# Mutational analysis of a minibinder against the transcriptional antiterminator Rof

The target is the transcriptional antiterminator Rof from Gammaproteobacteria incertae sedis.

Target sequence: MSDDYTPIDCGLYSRFEVAIMHRCRLRLSWSDVTGTAHIDTVMPLDLETREGSEYLIAESSLGDAIRLRLDLITSFDPVDECIE

Starting binder sequence: QRPSRKTALRFVNVIQKYINEFVPTEHEPLPVLYRVALEVRSKKTGKKYEIFIRRMIDKNGRIRIRVAINGQNYIPSNEAAQELRRIIEEYLQ

The predicted pose of the binder on its target:
Amino acid sequence: MSDDYTPIDCGLYSRFEVAIMHRCRLRLSWSDVTGTAHIDTVMPLDLETREGSEYLIAESSLGDAIRLRLDLITSFDPVDECIE
Amino acid sequence: QRPSRKTALRFVNVIQKYINEFVPTEHEPLPVLYRVALEVRSKKTGKKYEIFIRRMIDKNGRIRIRVAINGQNYIPSNEAAQELRRIIEEYLQ
Repeated sequence: MSDDYTPIDCGLYSRFEVAIMHRCRLRLSWSDVTGTAHIDTVMPLDLETREGSEYLIAESSLGDAIRLRLDLITSFDPVDECIE
Repeated sequence: QRPSRKTALRFVNVIQKYINEFVPTEHEPLPVLYRVALEVRSKKTGKKYEIFIRRMIDKNGRIRIRVAINGQNYIPSNEAAQELRRIIEEYLQ
């Protein structure tokens, strides 16, 4: 399958920015590059653009740093109700 | 970066002054060199505005200023971009 990045919509990008600004945990689901589905509650830390692709930098529920390509995130729900 | 209240007001005043000249745009996946995060409430309506001012760099190395307001991206007018950039540069010192 082609792994070309598809830019996400600006509203969704801003929702990640808001979550980072408020330090709000997110319940995320995503597919990895093999097609395997994942779900975790993460602390979003930053957004990074590298070579035309965009990534969420987060801390996993296990405390690990993870880097998730934004177009592979399939759902996200704020956990702490700190996002408006 | 969340600026001080005084600096935040400087950004908001520029946006309000030029808002009618801002052009809606789509999301651009360019590197963000600096990000200003603002949260303001309208006293008239109580409506909350989440505003991000992004200092970005394009493929040619040129600085671009973009503004997001409640999830909508805008290209500011040239005058607004220059004023916003100046405030950011003062803050970075």

Nothing here has been tested at the bench: all structures and effects on binding are computed.

## 1. F52R

The starting binder is the first reference. Its F52, on strand 2, lies against the target's helical residues E17, V18 and M21. With arginine here, predicted affinity decreases sharply, and the mutant cannot be placed reliably on the target. A flexible, charged side chain probably cannot replace a ring covering this largely nonpolar patch.

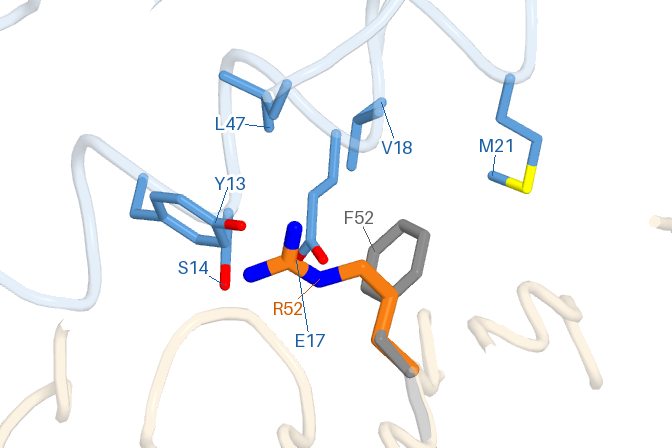
F52R overlaid on the reference pose near target E17, V18 and M21, with the old side chain gray, the new one orange and target residues blue. The close-ups each come from a single predicted structure, whose polar contacts are dashed; some don't hold up in repeat predictions, and the text doesn't count them.

## 2. R2L, R41N and N73W

In the binder, loop residue R2 touches target M21, R41 on strand 1 has no lasting partner, and N73 on strand 4 meets target C10. The mutant is far less likely to bind, by the model, and its position is uncertain. Tryptophan may be too bulky beside C10, but no single mutation can be blamed.

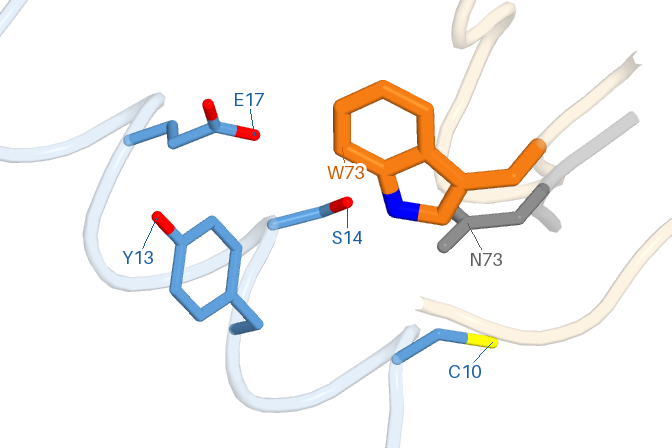
N73W near target C10, Y13, S14 and E17.

## 3. R2Y, P29R and F52N

These mutations replace binder R2, beside target M21; loop residue P29, against target P7 and E54; and F52, on the target helix. Together they are expected to reduce affinity greatly, and no dependable complex emerges. Losing the F52 ring could be enough, although the other mutations may contribute.

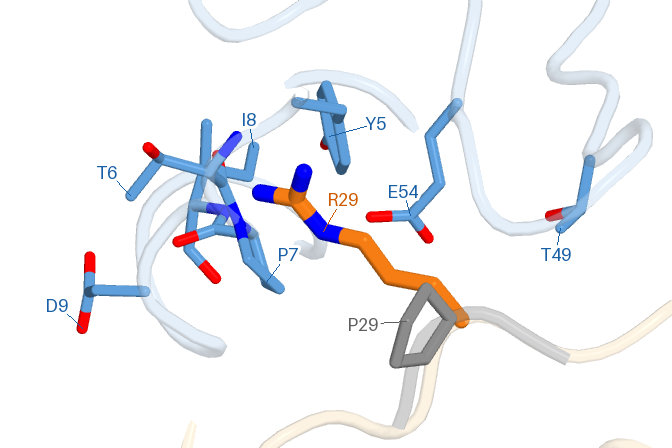
P29R overlaid on the reference pose near target Y5, P7 and E54.

## 4. R85Q

Binder R85, on helix 2, makes no persistent contact with the target. Predicted affinity is essentially unchanged by glutamine, so the reference stands. The new residue also stays clear of the target, suggesting that this charge matters little to recognition.

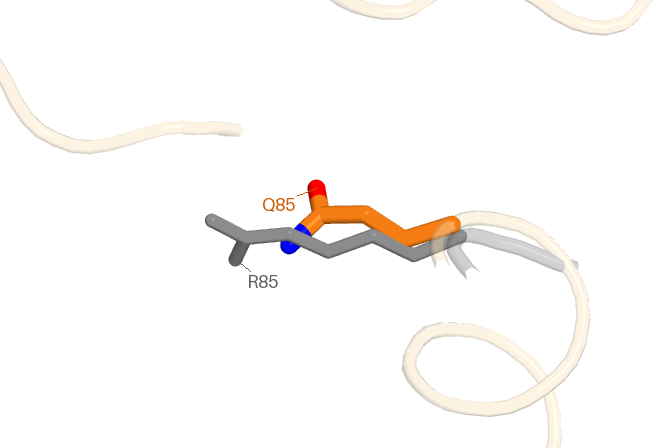
R85Q, with no target residue close enough to draw.

## 5. P3L

P3 lies in the binder's N-terminal loop and has no regular target partner. The leucine mutant is predicted to bind more tightly and becomes the reference. L3 gains no contact, and neighbouring R2 loses its contact with target M21, so the contacts do not explain the improvement.

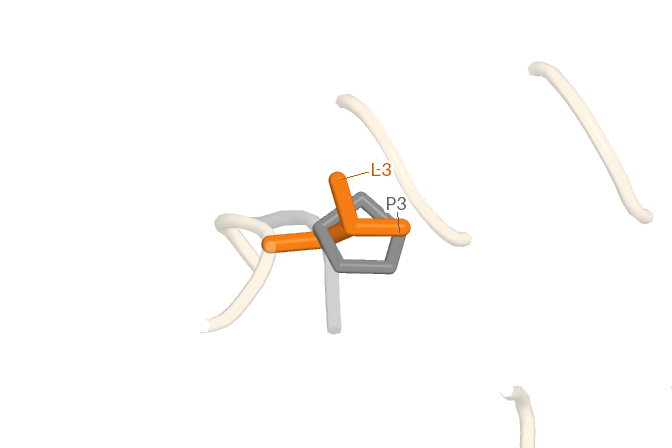
P3L, with no target residue within drawing range.

## 6. E50Y

E50, on binder strand 2, rests against target V18. Tyrosine here is expected to enhance affinity, and the mutation is carried forward. Y50 spans target V18, M21 and H22 and hydrogen-bonds to H22, while binder P31 gains contact with target T49. The ring probably suits this nonpolar surface better than a carboxylate, with the hydroxyl finding a polar partner at its edge.

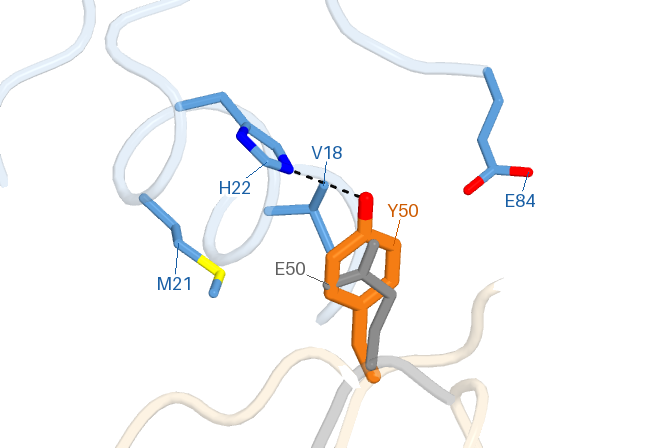
E50Y beside target V18, M21 and H22.

## 7. P29H, L30F and F52N

Binder P29 contacts target P7 and E54, L30 makes a backbone hydrogen bond to target T49, and F52 now covers target E17 and V18. Predicted affinity decreases steeply for this mutant, whose binding mode is unresolved. The small, polar asparagine at 52 is again a suspect, but the loop mutations confound the comparison.

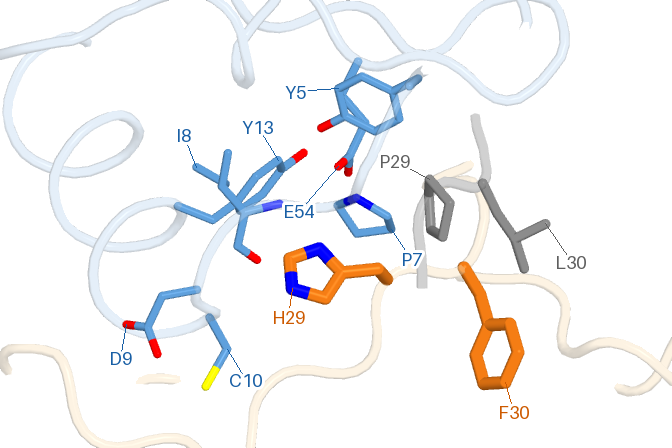
P29H and L30F near target P7, C10, Y13 and E54.

## 8. F52K

Lysine alone replaces binder F52, over target E17 and V18. The model makes binding far less likely and finds no convincing placement. As with arginine, a positive charge near E17 apparently cannot make up for losing the flat, hydrophobic ring.

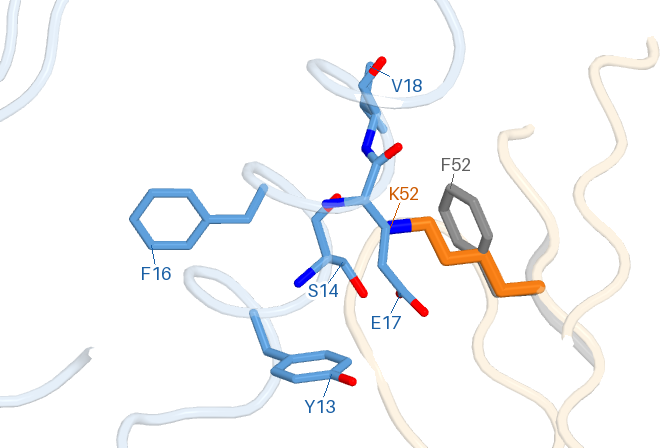
F52K overlaid on the reference pose near target S14, E17 and V18.

## 9. K48F

K48, on binder strand 2, forms a salt bridge with target E84. The phenylalanine mutant is predicted to bind about as tightly as the reference and is not retained. F48 has no stable partner, while binder E39 gains a hydrogen bond to target H22. The bridge to the target's C-terminus may be worth little, or the new bond may offset its loss.

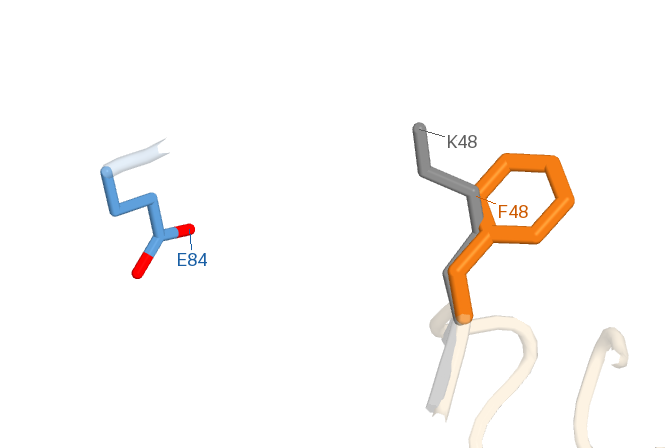
K48F near target E84.

## 10. M56A, N73D and R85Q

Of these binder residues, only N73 consistently touches the target, at C10; M56 is on strand 2 and R85 on helix 2. Predicted affinity increases, and all three mutations enter the reference. D73 keeps the C10 contact and the others acquire none, leaving the gain unexplained. R85Q was neutral alone, which hints at M56A or N73D, but neither is isolated.

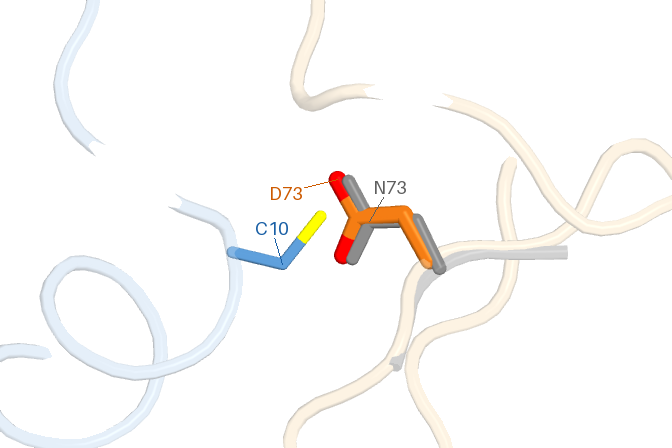
N73D beside target C10.

## 11. P31T, R54W and D73F

Binder loop residue P31 touches target T49, and D73 touches target C10. R54, on strand 2, lies along target Y13 and forms a salt bridge with target E17. This mutant is predicted to bind much more weakly, with no trustworthy pose. Tryptophan cannot pair with E17's charge, a plausible cost, though its effect is inseparable from the others.

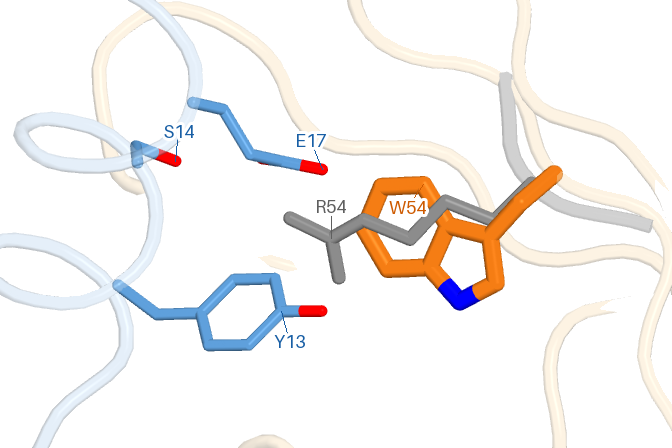
R54W overlaid on the reference pose near target Y13, S14 and E17.

## 12. E28D, P29H and G71V

In the binder's loops, E28 grazes target E54, P29 meets target P7 and E54, and G71 shares a backbone hydrogen bond with target G11. The combination is expected to reduce affinity severely.

D28 has no lasting contact, while H29 keeps the proline's partners and adds a hydrogen bond to E54. V71 touches target S14, but the bond to G11 disappears, as does that between binder L30 and target T49. Both loops may have shifted from their preferred fit.

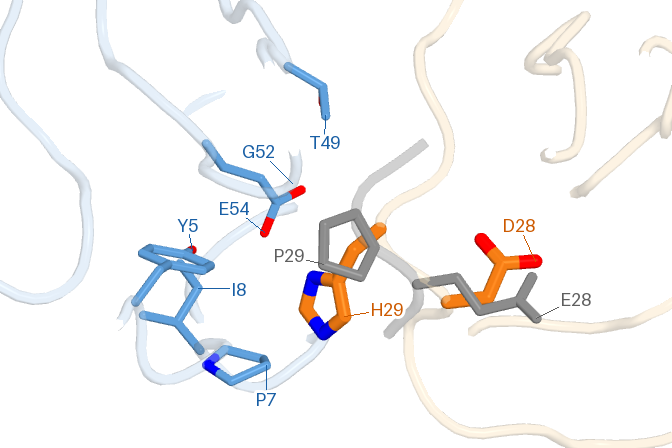
P29H and E28D near target P7, T49 and E54.

## 13. G71A

This mutation adds a methyl group to binder G71, whose backbone bonds to target G11. By the model, binding is about as likely as before, and glycine stays. A71 only brushes target C10, G11 and S14, without the hydrogen bond. That bond therefore seems dispensable, at least when the replacement is small.

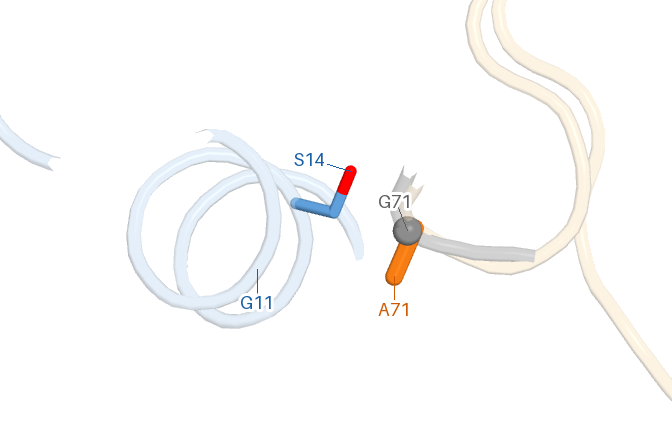
G71A beside target G11 and S14.

## 14. P29R

Here binder P29, against target P7 and E54, is mutated alone. Predicted affinity decreases. R29 reaches target Y5, P7, G52 and E54 and hydrogen-bonds to the G52 backbone, yet binder L30 loses its bond to target T49. Proline's rigidity may hold the loop in a shape worth more than the added contacts.

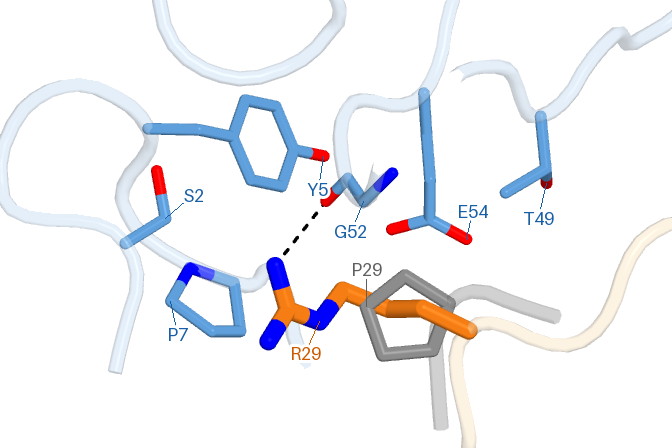
P29R among target Y5, P7, T49, G52 and E54.

## 15. R35D, E39Q and A68K

R35, on binder strand 1, hydrogen-bonds to target Y13 and forms a salt bridge with target E17. Binder E39 lightly touches target M21 and H22, and A68, on strand 3, skims target S14. The mutant is much less likely to bind, by the model, and has no well-defined pose. Aspartate would repel E17 where arginine attracted it, although the other mutations could also interfere.

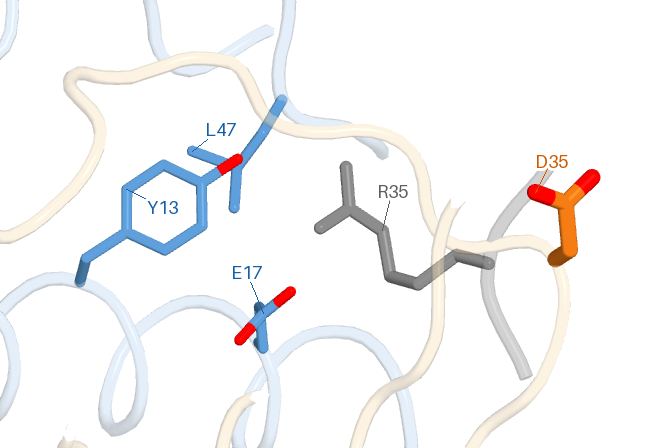
R35D overlaid on the reference pose near target Y13, E17 and L47.

## 16. F52Y

Tyrosine adds just a hydroxyl to binder F52, which faces target E17 and V18. Much weaker binding is predicted. Y52 still contacts both residues and hydrogen-bonds to their backbone. The site seems to need a snug, nonpolar group, so crowding or burial of the hydroxyl may outweigh those bonds.

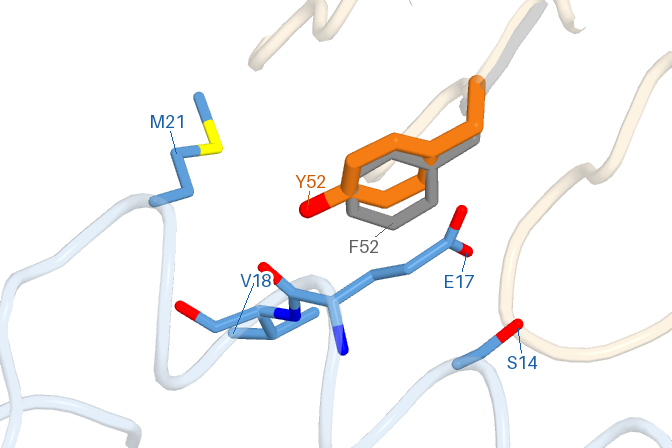
F52Y against target S14, E17, V18 and M21.

## 17. H27F, V32I and A37E

Binder loop residue H27 contacts target C10, Y13 and E54, hydrogen-bonding to the last. Binder V32 has marginal contact with Y13, and A37, on strand 1, abuts target M21. A large decrease in affinity is predicted, and the model cannot settle on a complex. Phenylalanine cannot make histidine's hydrogen bond, and glutamate puts charge against methionine; either could contribute.

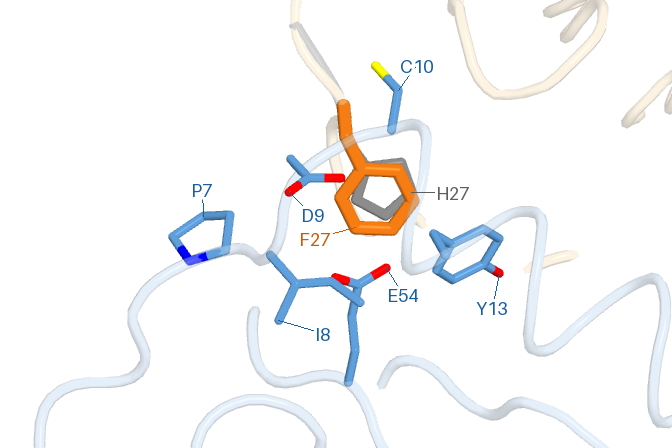
H27F overlaid on the reference pose near target C10, Y13 and E54.

## 18. P29L, P31H and D73Y

Binder P29 sits against target P7 and E54, P31 against target T49, and D73 against target C10. These mutations are expected to reduce affinity substantially.

L29 adds contact with target Y5, H31 hydrogen-bonds to the T49 backbone, and Y73 still meets C10, but binder G71 loses its bond to target G11. Since G71A tolerated that loss, a loosened loop or excess bulk at 73 is perhaps a likelier cause.

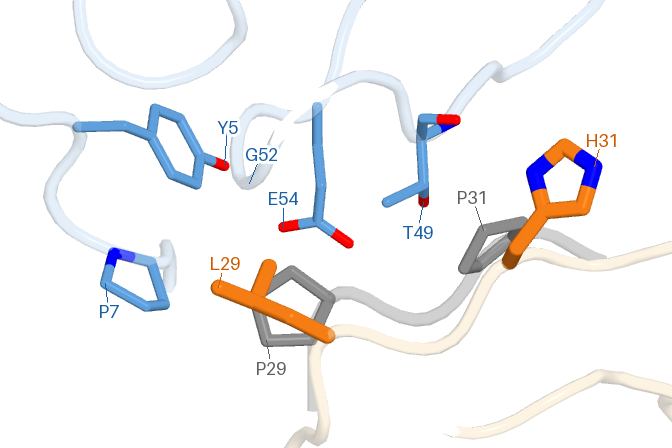
P29L and P31H near target Y5, P7, T49 and E54.

## The final design and the target's preferences

The best design is mutant 10, which carries P3L, E50Y, M56A, N73D and R85Q. It is predicted to bind far more tightly than the starting binder, and its interface is modelled with confidence.

Final binder sequence: QRLSRKTALRFVNVIQKYINEFVPTEHEPLPVLYRVALEVRSKKTGKKYYIFIRRAIDKNGRIRIRVAINGQDYIPSNEAAQELQRIIEEYLQ

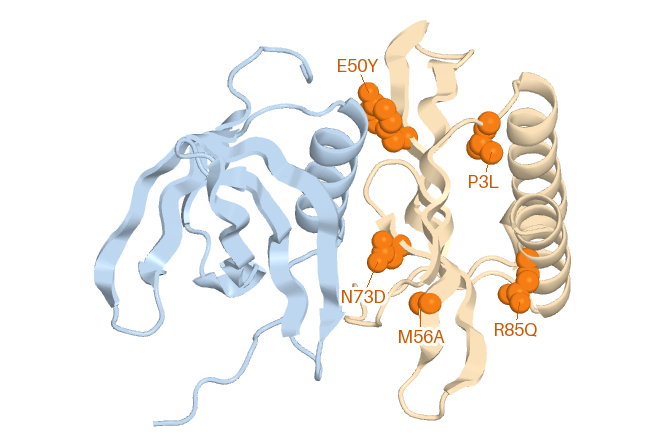
The final complex, with the target pale blue, the binder pale orange and side chains that differ from the start as orange spheres.

Against the target's helical patch of V18, M21 and H22, the predictions favor aromatic side chains. Binder position 52 is best left as phenylalanine, since arginine, lysine and even tyrosine each sharply reduce predicted affinity. Position 50 prefers tyrosine to glutamate, and small A37 sits beside target M21.

Target Y13 and E17 are met by binder R35 and R54, and binder H27 hydrogen-bonds to target E54. The predictions favor keeping these polar partners, though each was replaced only alongside other mutations. They also favor proline at binder position 29 and, less certainly, at 31, flanking the L30 backbone bond to target T49.

Near target C10 and G11, compact binder residues appear safest: glycine or alanine at 71, and aspartate or asparagine at 73. Every mutant with an aromatic residue at 73 fares poorly in the model, although none isolates it. Overall, the predictions argue against polar groups at 52, negative charge facing target E17, and trading the loop's prolines for extra contacts.